# Changing a minibinder against a gamma carbonic anhydrase family protein

Our target is a gamma carbonic anhydrase family protein from Myxococcia, possibly one domain of it: MTSVILPYRGVLPTIDASAFVAPNTSLIGDIRVGAESSVWFGSTLRGDVQPILIGARTSIQDNSVIHATDGWTPTVVGDDCVVGHRVILHGCSIGNRVLVGMGAIVMDGVEVGDDVLIGAGAILTPRTKVPSGTMVLGAPGKVKRELSTEERVSILAGAQHYVAKTREYREILTSA

We start from this 64-residue minibinder: MDWDQLQQFIVARDESPDGDKEFAEFLSEFAKQNEESREVAKLILEEMAKNGDKSGKEVLALLV

The two are predicted to dock like this:
Amino acid sequence: MTSVILPYRGVLPTIDASAFVAPNTSLIGDIRVGAESSVWFGSTLRGDVQPILIGARTSIQDNSVIHATDGWTPTVVGDDCVVGHRVILHGCSIGNRVLVGMGAIVMDGVEVGDDVLIGAGAILTPRTKVPSGTMVLGAPGKVKRELSTEERVSILAGAQHYVAKTREYREILTSA
Amino acid sequence: MDWDQLQQFIVARDESPDGDKEFAEFLSEFAKQNEESREVAKLILEEMAKNGDKSGKEVLALLV
């Protein structure tokens, strides 16, 4: 059971040696995955029409899809993020310390700042701009309020939890 | 206890009169998992207490 890591037109994914890529994943083309980041089971990152840039200590949770629109914008995710289960990121820019709730869809041209919570199942329609430090809910996504300082700390702690979690899974997979 | 639940506890703070209490209780249960989880939960509860959150203060006191 292995991941599928393929070049597209001569460009191969660049994955930091410390990053964790689970089995049953597909990473194609111009993809960069930073230090201590992780791509979890069933996820597909396809960098064939725009680059996909994933920062450090960021987890891309199970069954998520990252792509983009040819001729528009790359997909960028910053540091210390948790991209929840079954999320779609398509041509968007996401800052640091962002929790993207499970099942959310973040469309082309969306710009998300730092310290943001995107609620589970939210749909951020094209070109939506989300200020740093806020919570966005719904379909279409609307800013609900600012996050408190303890909420920002807990989002960062969640990202750090998944960095630690990868060590456990590396052991499980090497002993299988 | 799972960090996947984090956002639902954050959202509940706006939608339930017990939301702050439920957030603090989530952290209390998380703290029981191991020493690392306890340290993380304590850090967040300390921030809640600093911001005047009554439930955060009460739960933090029980961790000591």

Let's look at the site. A target helix runs from Thr149 and the acidic Glu150 and Glu151, past the small Ser154, Ala157 and Gly158, to His161 and Tyr162. Neighbouring strands offer Leu99, Leu117, Leu137 and Arg145, and loops add His85 and Met102. The binder lays its first and third helices across this surface.

All the structures and binding changes we discuss are computed by a prediction model, not measured.

## Ile10His and Met48Tyr

We begin with the binder's Ile10, which rests against target Leu117 and Glu151, and its Met48, which lies against target Glu150. For the Ile10His, Met48Tyr mutant, predicted affinity falls sharply relative to the start.

The model cannot place this mutant reliably, so we have no new contacts to read. Rings may fit poorly where aliphatic chains sat. We keep the starting design.

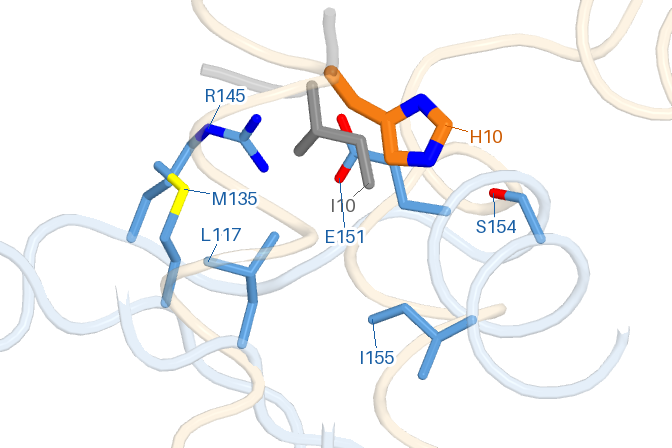
Ile10His overlaid on the earlier pose, with the old side chain gray, the new one orange, and target residues including Leu117 and Glu151 blue. Here and below, any dashes link polar atoms that lie close in one sampled model; the discussion ignores those that don't recur across predictions.

## Gln7Glu and Phe23Ala

The binder's Gln7 touches target Leu99, while Phe23, on its second helix, only grazes target Glu150 and Ser154. For Gln7Glu with Phe23Ala, computed binding is much lower.

No dependable arrangement emerges. A charge beside leucine could be costly, and losing the phenylalanine could loosen the binder's core, but we cannot separate the two.

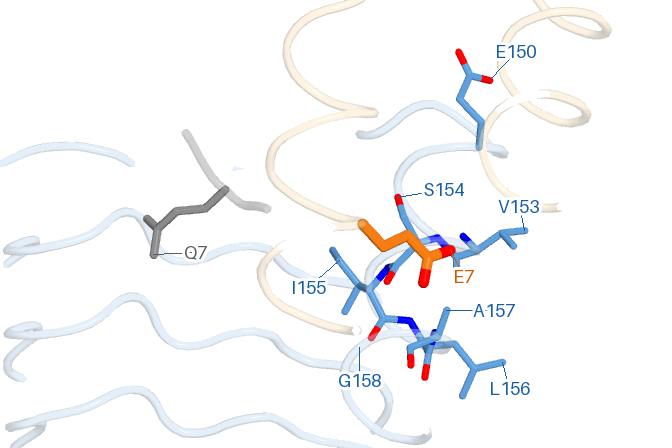
Gln7Glu overlaid on the earlier pose, with target Ser154, Ile155 and Gly158.

## Arg13Phe and Met48Phe

The binder's Arg13 forms salt bridges with target Glu150 and Glu151, and its Met48 also meets Glu150. The Arg13Phe, Met48Phe mutant is predicted to bind far worse than the start.

Its position on the target is uncertain. Plausibly, aromatic rings are poor partners for an acidic patch that has lost its countercharge.

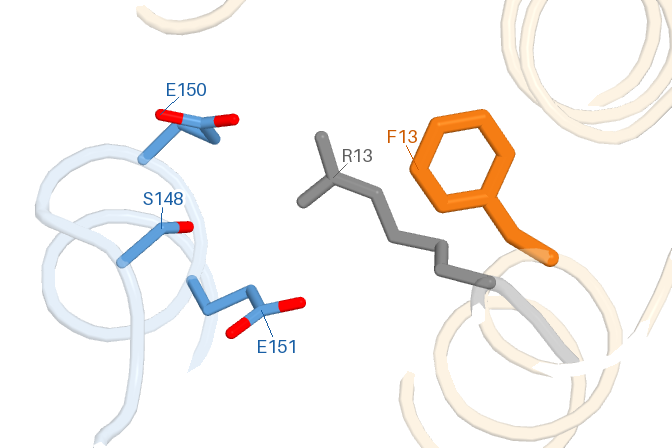
Arg13Phe superimposed on the earlier pose, with target Ser148, Glu150 and Glu151.

## Gln7Met and Asp14Tyr

Now Gln7Met changes the binder's contact with target Leu99, and Asp14Tyr replaces its salt-bridge partner for target Arg145. Against the starting design, modelled binding is much weaker.

We get no trustworthy contacts. Tyrosine cannot supply aspartate's charge, which may matter, though the methionine could contribute too.

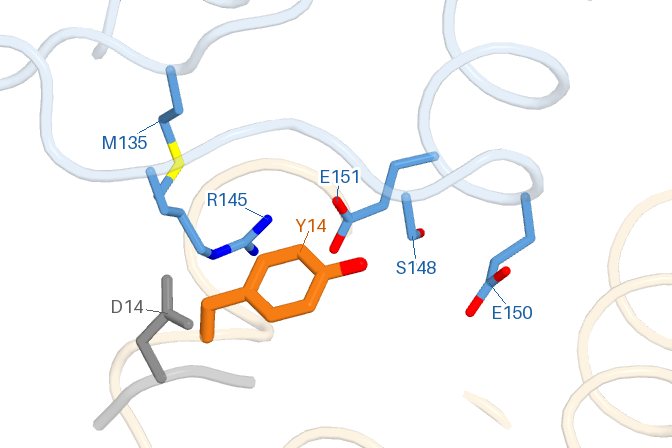
Asp14Tyr overlaid on the earlier pose, with target Met135 and Arg145.

## Leu6Met, Ile10Leu and Glu47Leu

The binder's Leu6 sits against target Ser154, its Ile10 against Leu117 and Glu151, and its Glu47 hydrogen-bonds to Thr149 and touches Glu150. With Leu6Met, Ile10Leu and Glu47Leu together, predicted affinity falls.

The binding mode is unresolved. Leucine's side chain cannot make the glutamate's hydrogen bond, and the altered branching at position 10 may also cost something. The start remains the best design so far.

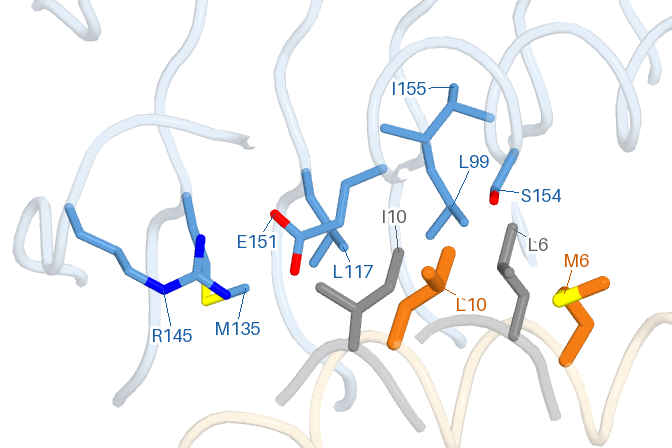
Ile10Leu and Leu6Met, with target Leu117, Glu151 and Ser154.

## Met1Pro and Trp3Phe

The binder's Met1 makes no lasting target contact, while its Trp3 covers target Ala157, Gly158 and His161. For Met1Pro with Trp3Phe, computed binding is higher.

Phe3 covers the same residues, Pro1 stays free of the target, and the binder's Glu36 now leans on target His161. Alanine and glycine leave a shallow surface that suits a flat ring, and the smaller ring may settle there more easily. Neither change is tested alone, and we carry both forward.

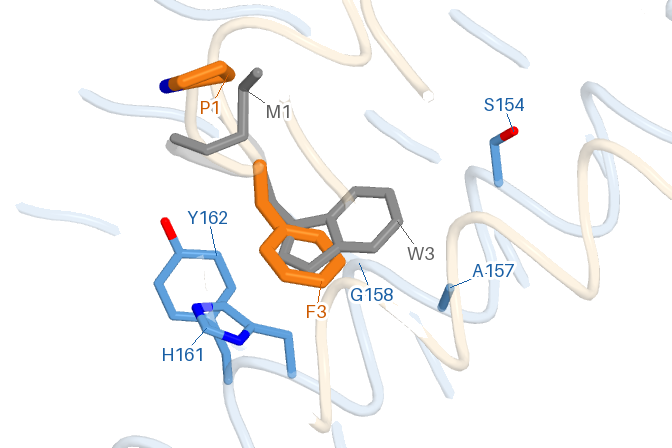
Trp3Phe and Met1Pro, with target Ala157, Gly158 and His161.

## Gln7Phe

Here we have a single change, Gln7Phe, where the binder's first helix meets target Leu99. This mutant is expected to bind better than the best design so far.

Phe7 keeps Leu99 and also reaches target Ile155, although the binder's Arg13 loses its close packing with target Glu151. The gain belongs to this change, probably because the ring fills a hydrophobic space between the target's strand and helix. We keep it.

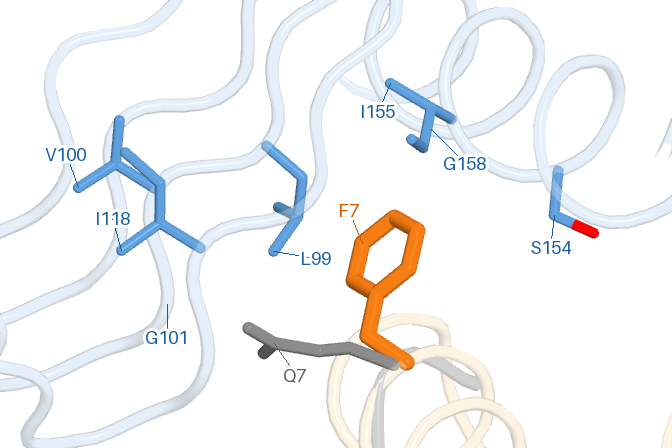
Gln7Phe, with target Leu99, Ser154 and Ile155.

## Phe3Thr, Ile44Phe and Asn51Gln

The binder's Phe3 covers the patch around target Gly158. On its third helix, Ile44 touches target Glu150 and Ser154, and Asn51 hydrogen-bonds to target Thr149 and Glu150. Compared with the best design so far, Phe3Thr, Ile44Phe and Asn51Gln give weaker predicted binding.

The binder shifts. Its Thr3 reaches only Gly158, Phe44 trades Ser154 for Glu151, and Gln51 finds no steady partner. Its Pro1 and Phe7 gain contacts, but Asp4 loses target His85 and Met102, Leu6 leaves Ser154, and Glu47 approaches the like-charged Glu150. The cost seems spread across the interface, and we keep none of these changes.

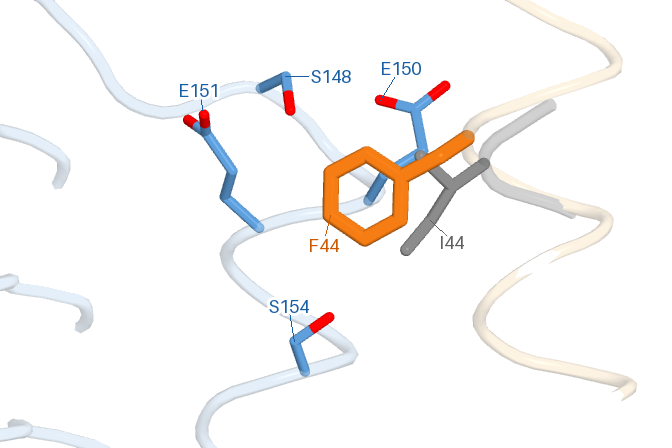
Ile44Phe with the old binder overlaid on the new pose, beside target Glu150, Glu151 and Ser154.

## Phe3Gln, Phe7Met and Glu36Thr

Phe3Gln replaces the binder's ring over target Gly158, Phe7Met its ring against Leu99 and Ile155, and Glu36Thr its hydrogen-bond partner for His161. For this mutant, modelled affinity drops steeply.

The model settles on no convincing complex. Removing both rings probably strips away much of the first helix's nonpolar contact.

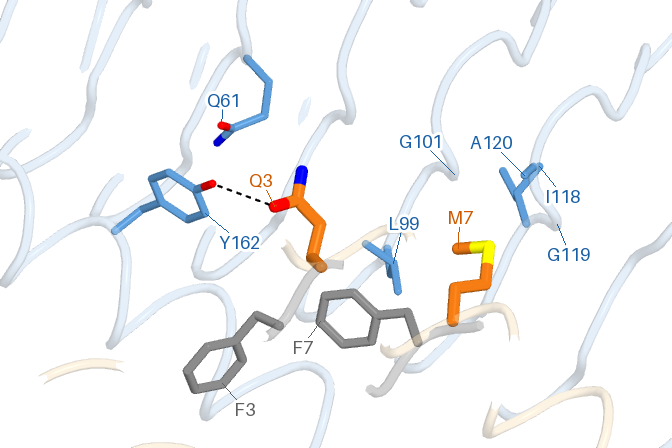
Phe3Gln and Phe7Met, with target Leu99, Ile118 and Tyr162.

## Glu22Asn, Leu43Ala and Lys54Glu

The binder's Glu22 and Lys54, on its second and fourth helices, have no regular target partners, and its Leu43 just brushes target Val153. For Glu22Asn, Leu43Ala and Lys54Glu, predicted binding is higher.

Ala43 still brushes Val153 and the other two remain outside the interface, so the contacts don't explain the gain. All three go forward.

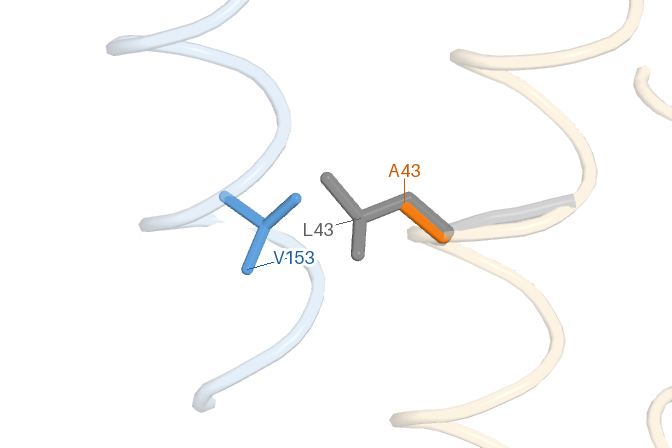
Leu43Ala, with target Val153.

## Asp53Ile

Asp53 sits in a binder loop, without sustained target contact. The Asp53Ile mutant is expected to bind about as well as the best design so far.

The isoleucine skims target Glu150, apparently too lightly to matter. We don't adopt this mutant.

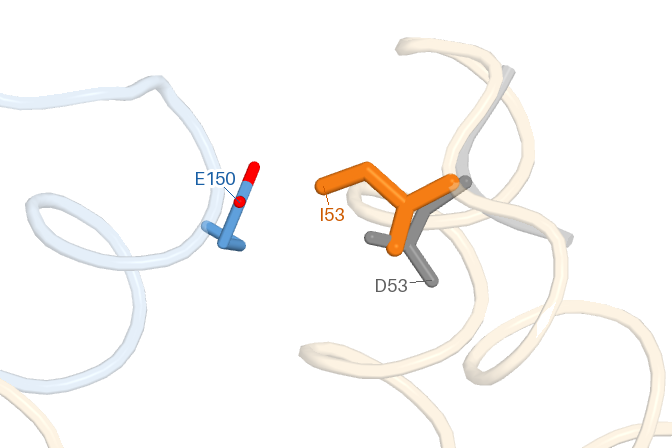
Asp53Ile, with target Glu150.

## Leu6Met, Asp53Ile and Val64Gln

Asp53Ile now comes with Leu6Met, at the binder's contact with target Ser154, and Val64Gln, at its free end. Against the best design so far, computed binding is stronger.

Met6 only grazes Ser154, Ile53 skims Glu150, and Gln64 stays unengaged. The binder's Arg13 gains a hydrogen bond to target Ser148, while its Ile10, Glu36 and Ile44 lose packing against target Leu117, His161 and Glu150, respectively. The new bond may help, but this mixed picture gives no clear cause. We keep all three changes. Since methionine is tolerated here, the earlier loss involving Leu6Met more likely comes from Ile10Leu or Glu47Leu.

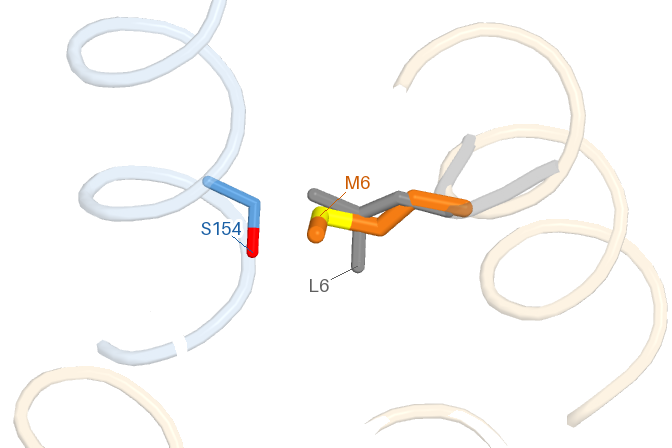
Leu6Met, with target Ser154.

## Phe3Met and Asp14Asn

We return to the binder's Phe3, over target Ala157, Gly158 and His161, and its Asp14, paired with target Arg145. With Phe3Met and Asp14Asn, predicted affinity falls a long way.

The placement is too uncertain to interpret. Asparagine keeps aspartate's size without its charge, and methionine stays hydrophobic without a ring, so charge, ring shape or both may matter. We set this mutant aside.

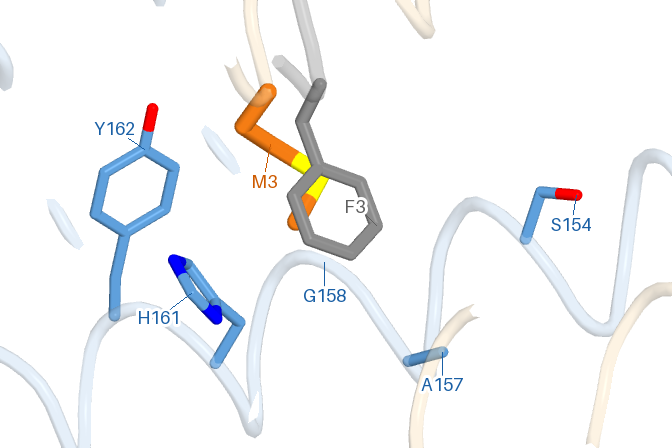
Phe3Met, with target Ala157, Gly158 and His161.

## Phe7Thr, Ile10Asn and Met48Tyr

The binder's Phe7 now nestles against target Leu99, Ser154 and Ile155, its Ile10 against Glu151, and its Met48 against Glu150. For Phe7Thr, Ile10Asn and Met48Tyr, modelled binding is far lower.

No reliable complex appears. Small polar side chains probably cover the target's hydrophobic surface poorly, and tyrosine may crowd position 48.

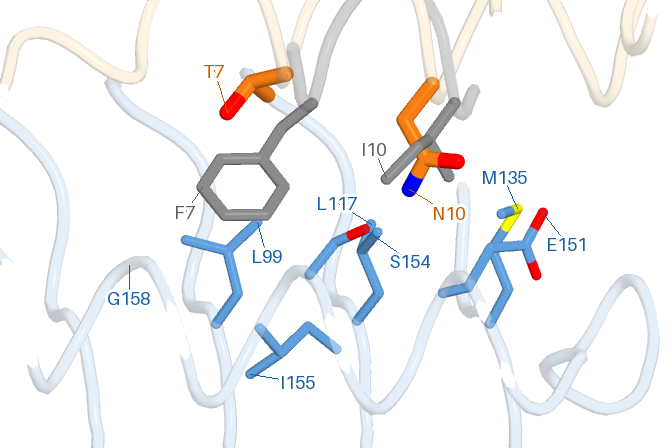
Phe7Thr and Ile10Asn overlaid on the earlier pose, with target Leu99, Glu151 and Ile155.

## Glu47Ser and Met48Arg

The binder's Glu47 hydrogen-bonds to target Thr149, and both it and Met48 lie against target Glu150. The Glu47Ser, Met48Arg mutant is predicted to bind much worse than the best design so far.

You might expect arginine to pair with Glu150, but we have no credible structure showing that. Serine may be too short to reach Thr149, and arginine may disturb packing that methionine provides.

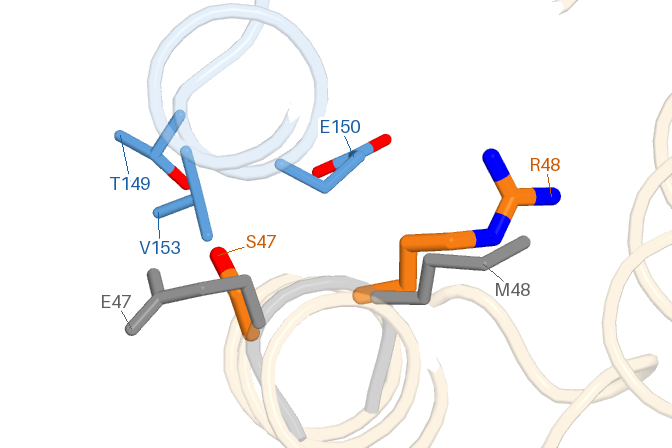
Glu47Ser and Met48Arg superimposed on the earlier pose, with target Thr149, Glu150 and Val153.

## Glu36Gly and Ile44Leu

Glu36Gly removes the binder side chain that hydrogen-bonds to target His161, and Ile44Leu reshapes the one against target Ser154. Compared with the best design so far, expected binding is much weaker.

The new contacts are unclear. Glycine may destabilize the third helix as well as forfeit the bond, though we cannot rule out the leucine.

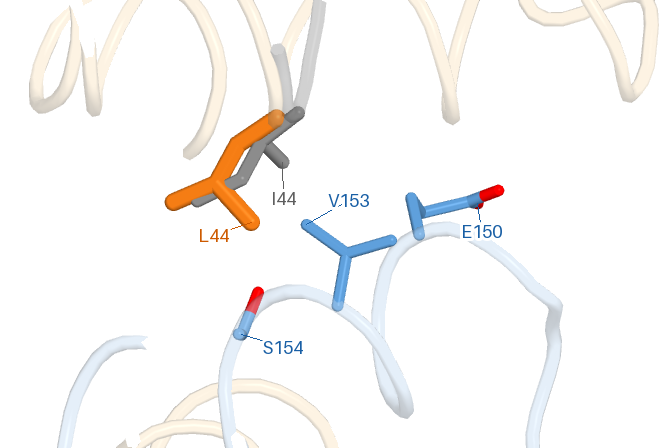
Ile44Leu overlaid on the earlier pose, with target Glu150, Val153 and Ser154.

## What this target wants from a binder

The best design overall carries Met1Pro, Trp3Phe, Leu6Met, Gln7Phe, Glu22Asn, Leu43Ala, Asp53Ile, Lys54Glu and Val64Gln. Its interface is modelled with confidence, and its predicted binding is far better than the start's.

Here is its sequence: PDFDQMFQFIVARDESPDGDKNFAEFLSEFAKQNEESREVAKAILEEMAKNGIESGKEVLALLQ

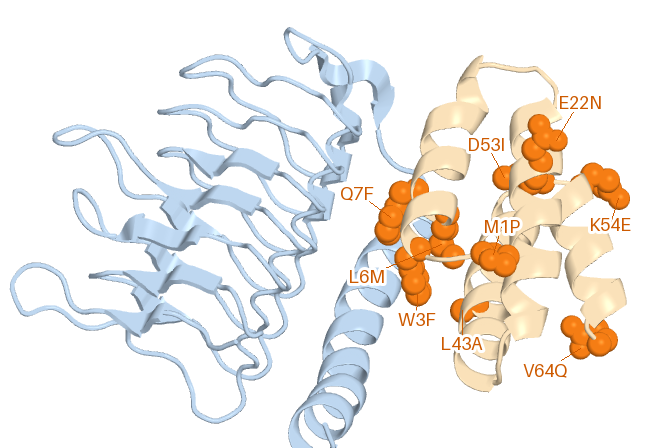
The final complex, with the target pale blue, the binder pale orange, and side chains that differ from the start as orange spheres.

On the binder's first helix, the predictions favor phenylalanine at position 3, over target Ala157, Gly158 and His161, and at position 7, against target Leu99 and Ile155. The latter is our only gain traced to a single change. They also favor keeping complementary charges: Arg13 for target Glu150 and Glu151, and Asp14 for target Arg145.

Around these, the favored design keeps aliphatic Ile10, Ile44 and Met48 against the target helix, with hydrogen bonds from its Glu36 to target His161 and from its Glu47 and Asn51 to target Thr149. Its Asp4, Val11 and Val40 also make contact but are never varied.

The predictions argue against losing the aromatic rings, neutralizing the salt bridges, removing those hydrogen bonds, or putting rings or polar groups at binder positions 10 and 48. Each warning rests on changes made together, so the cost at any one position remains an inference.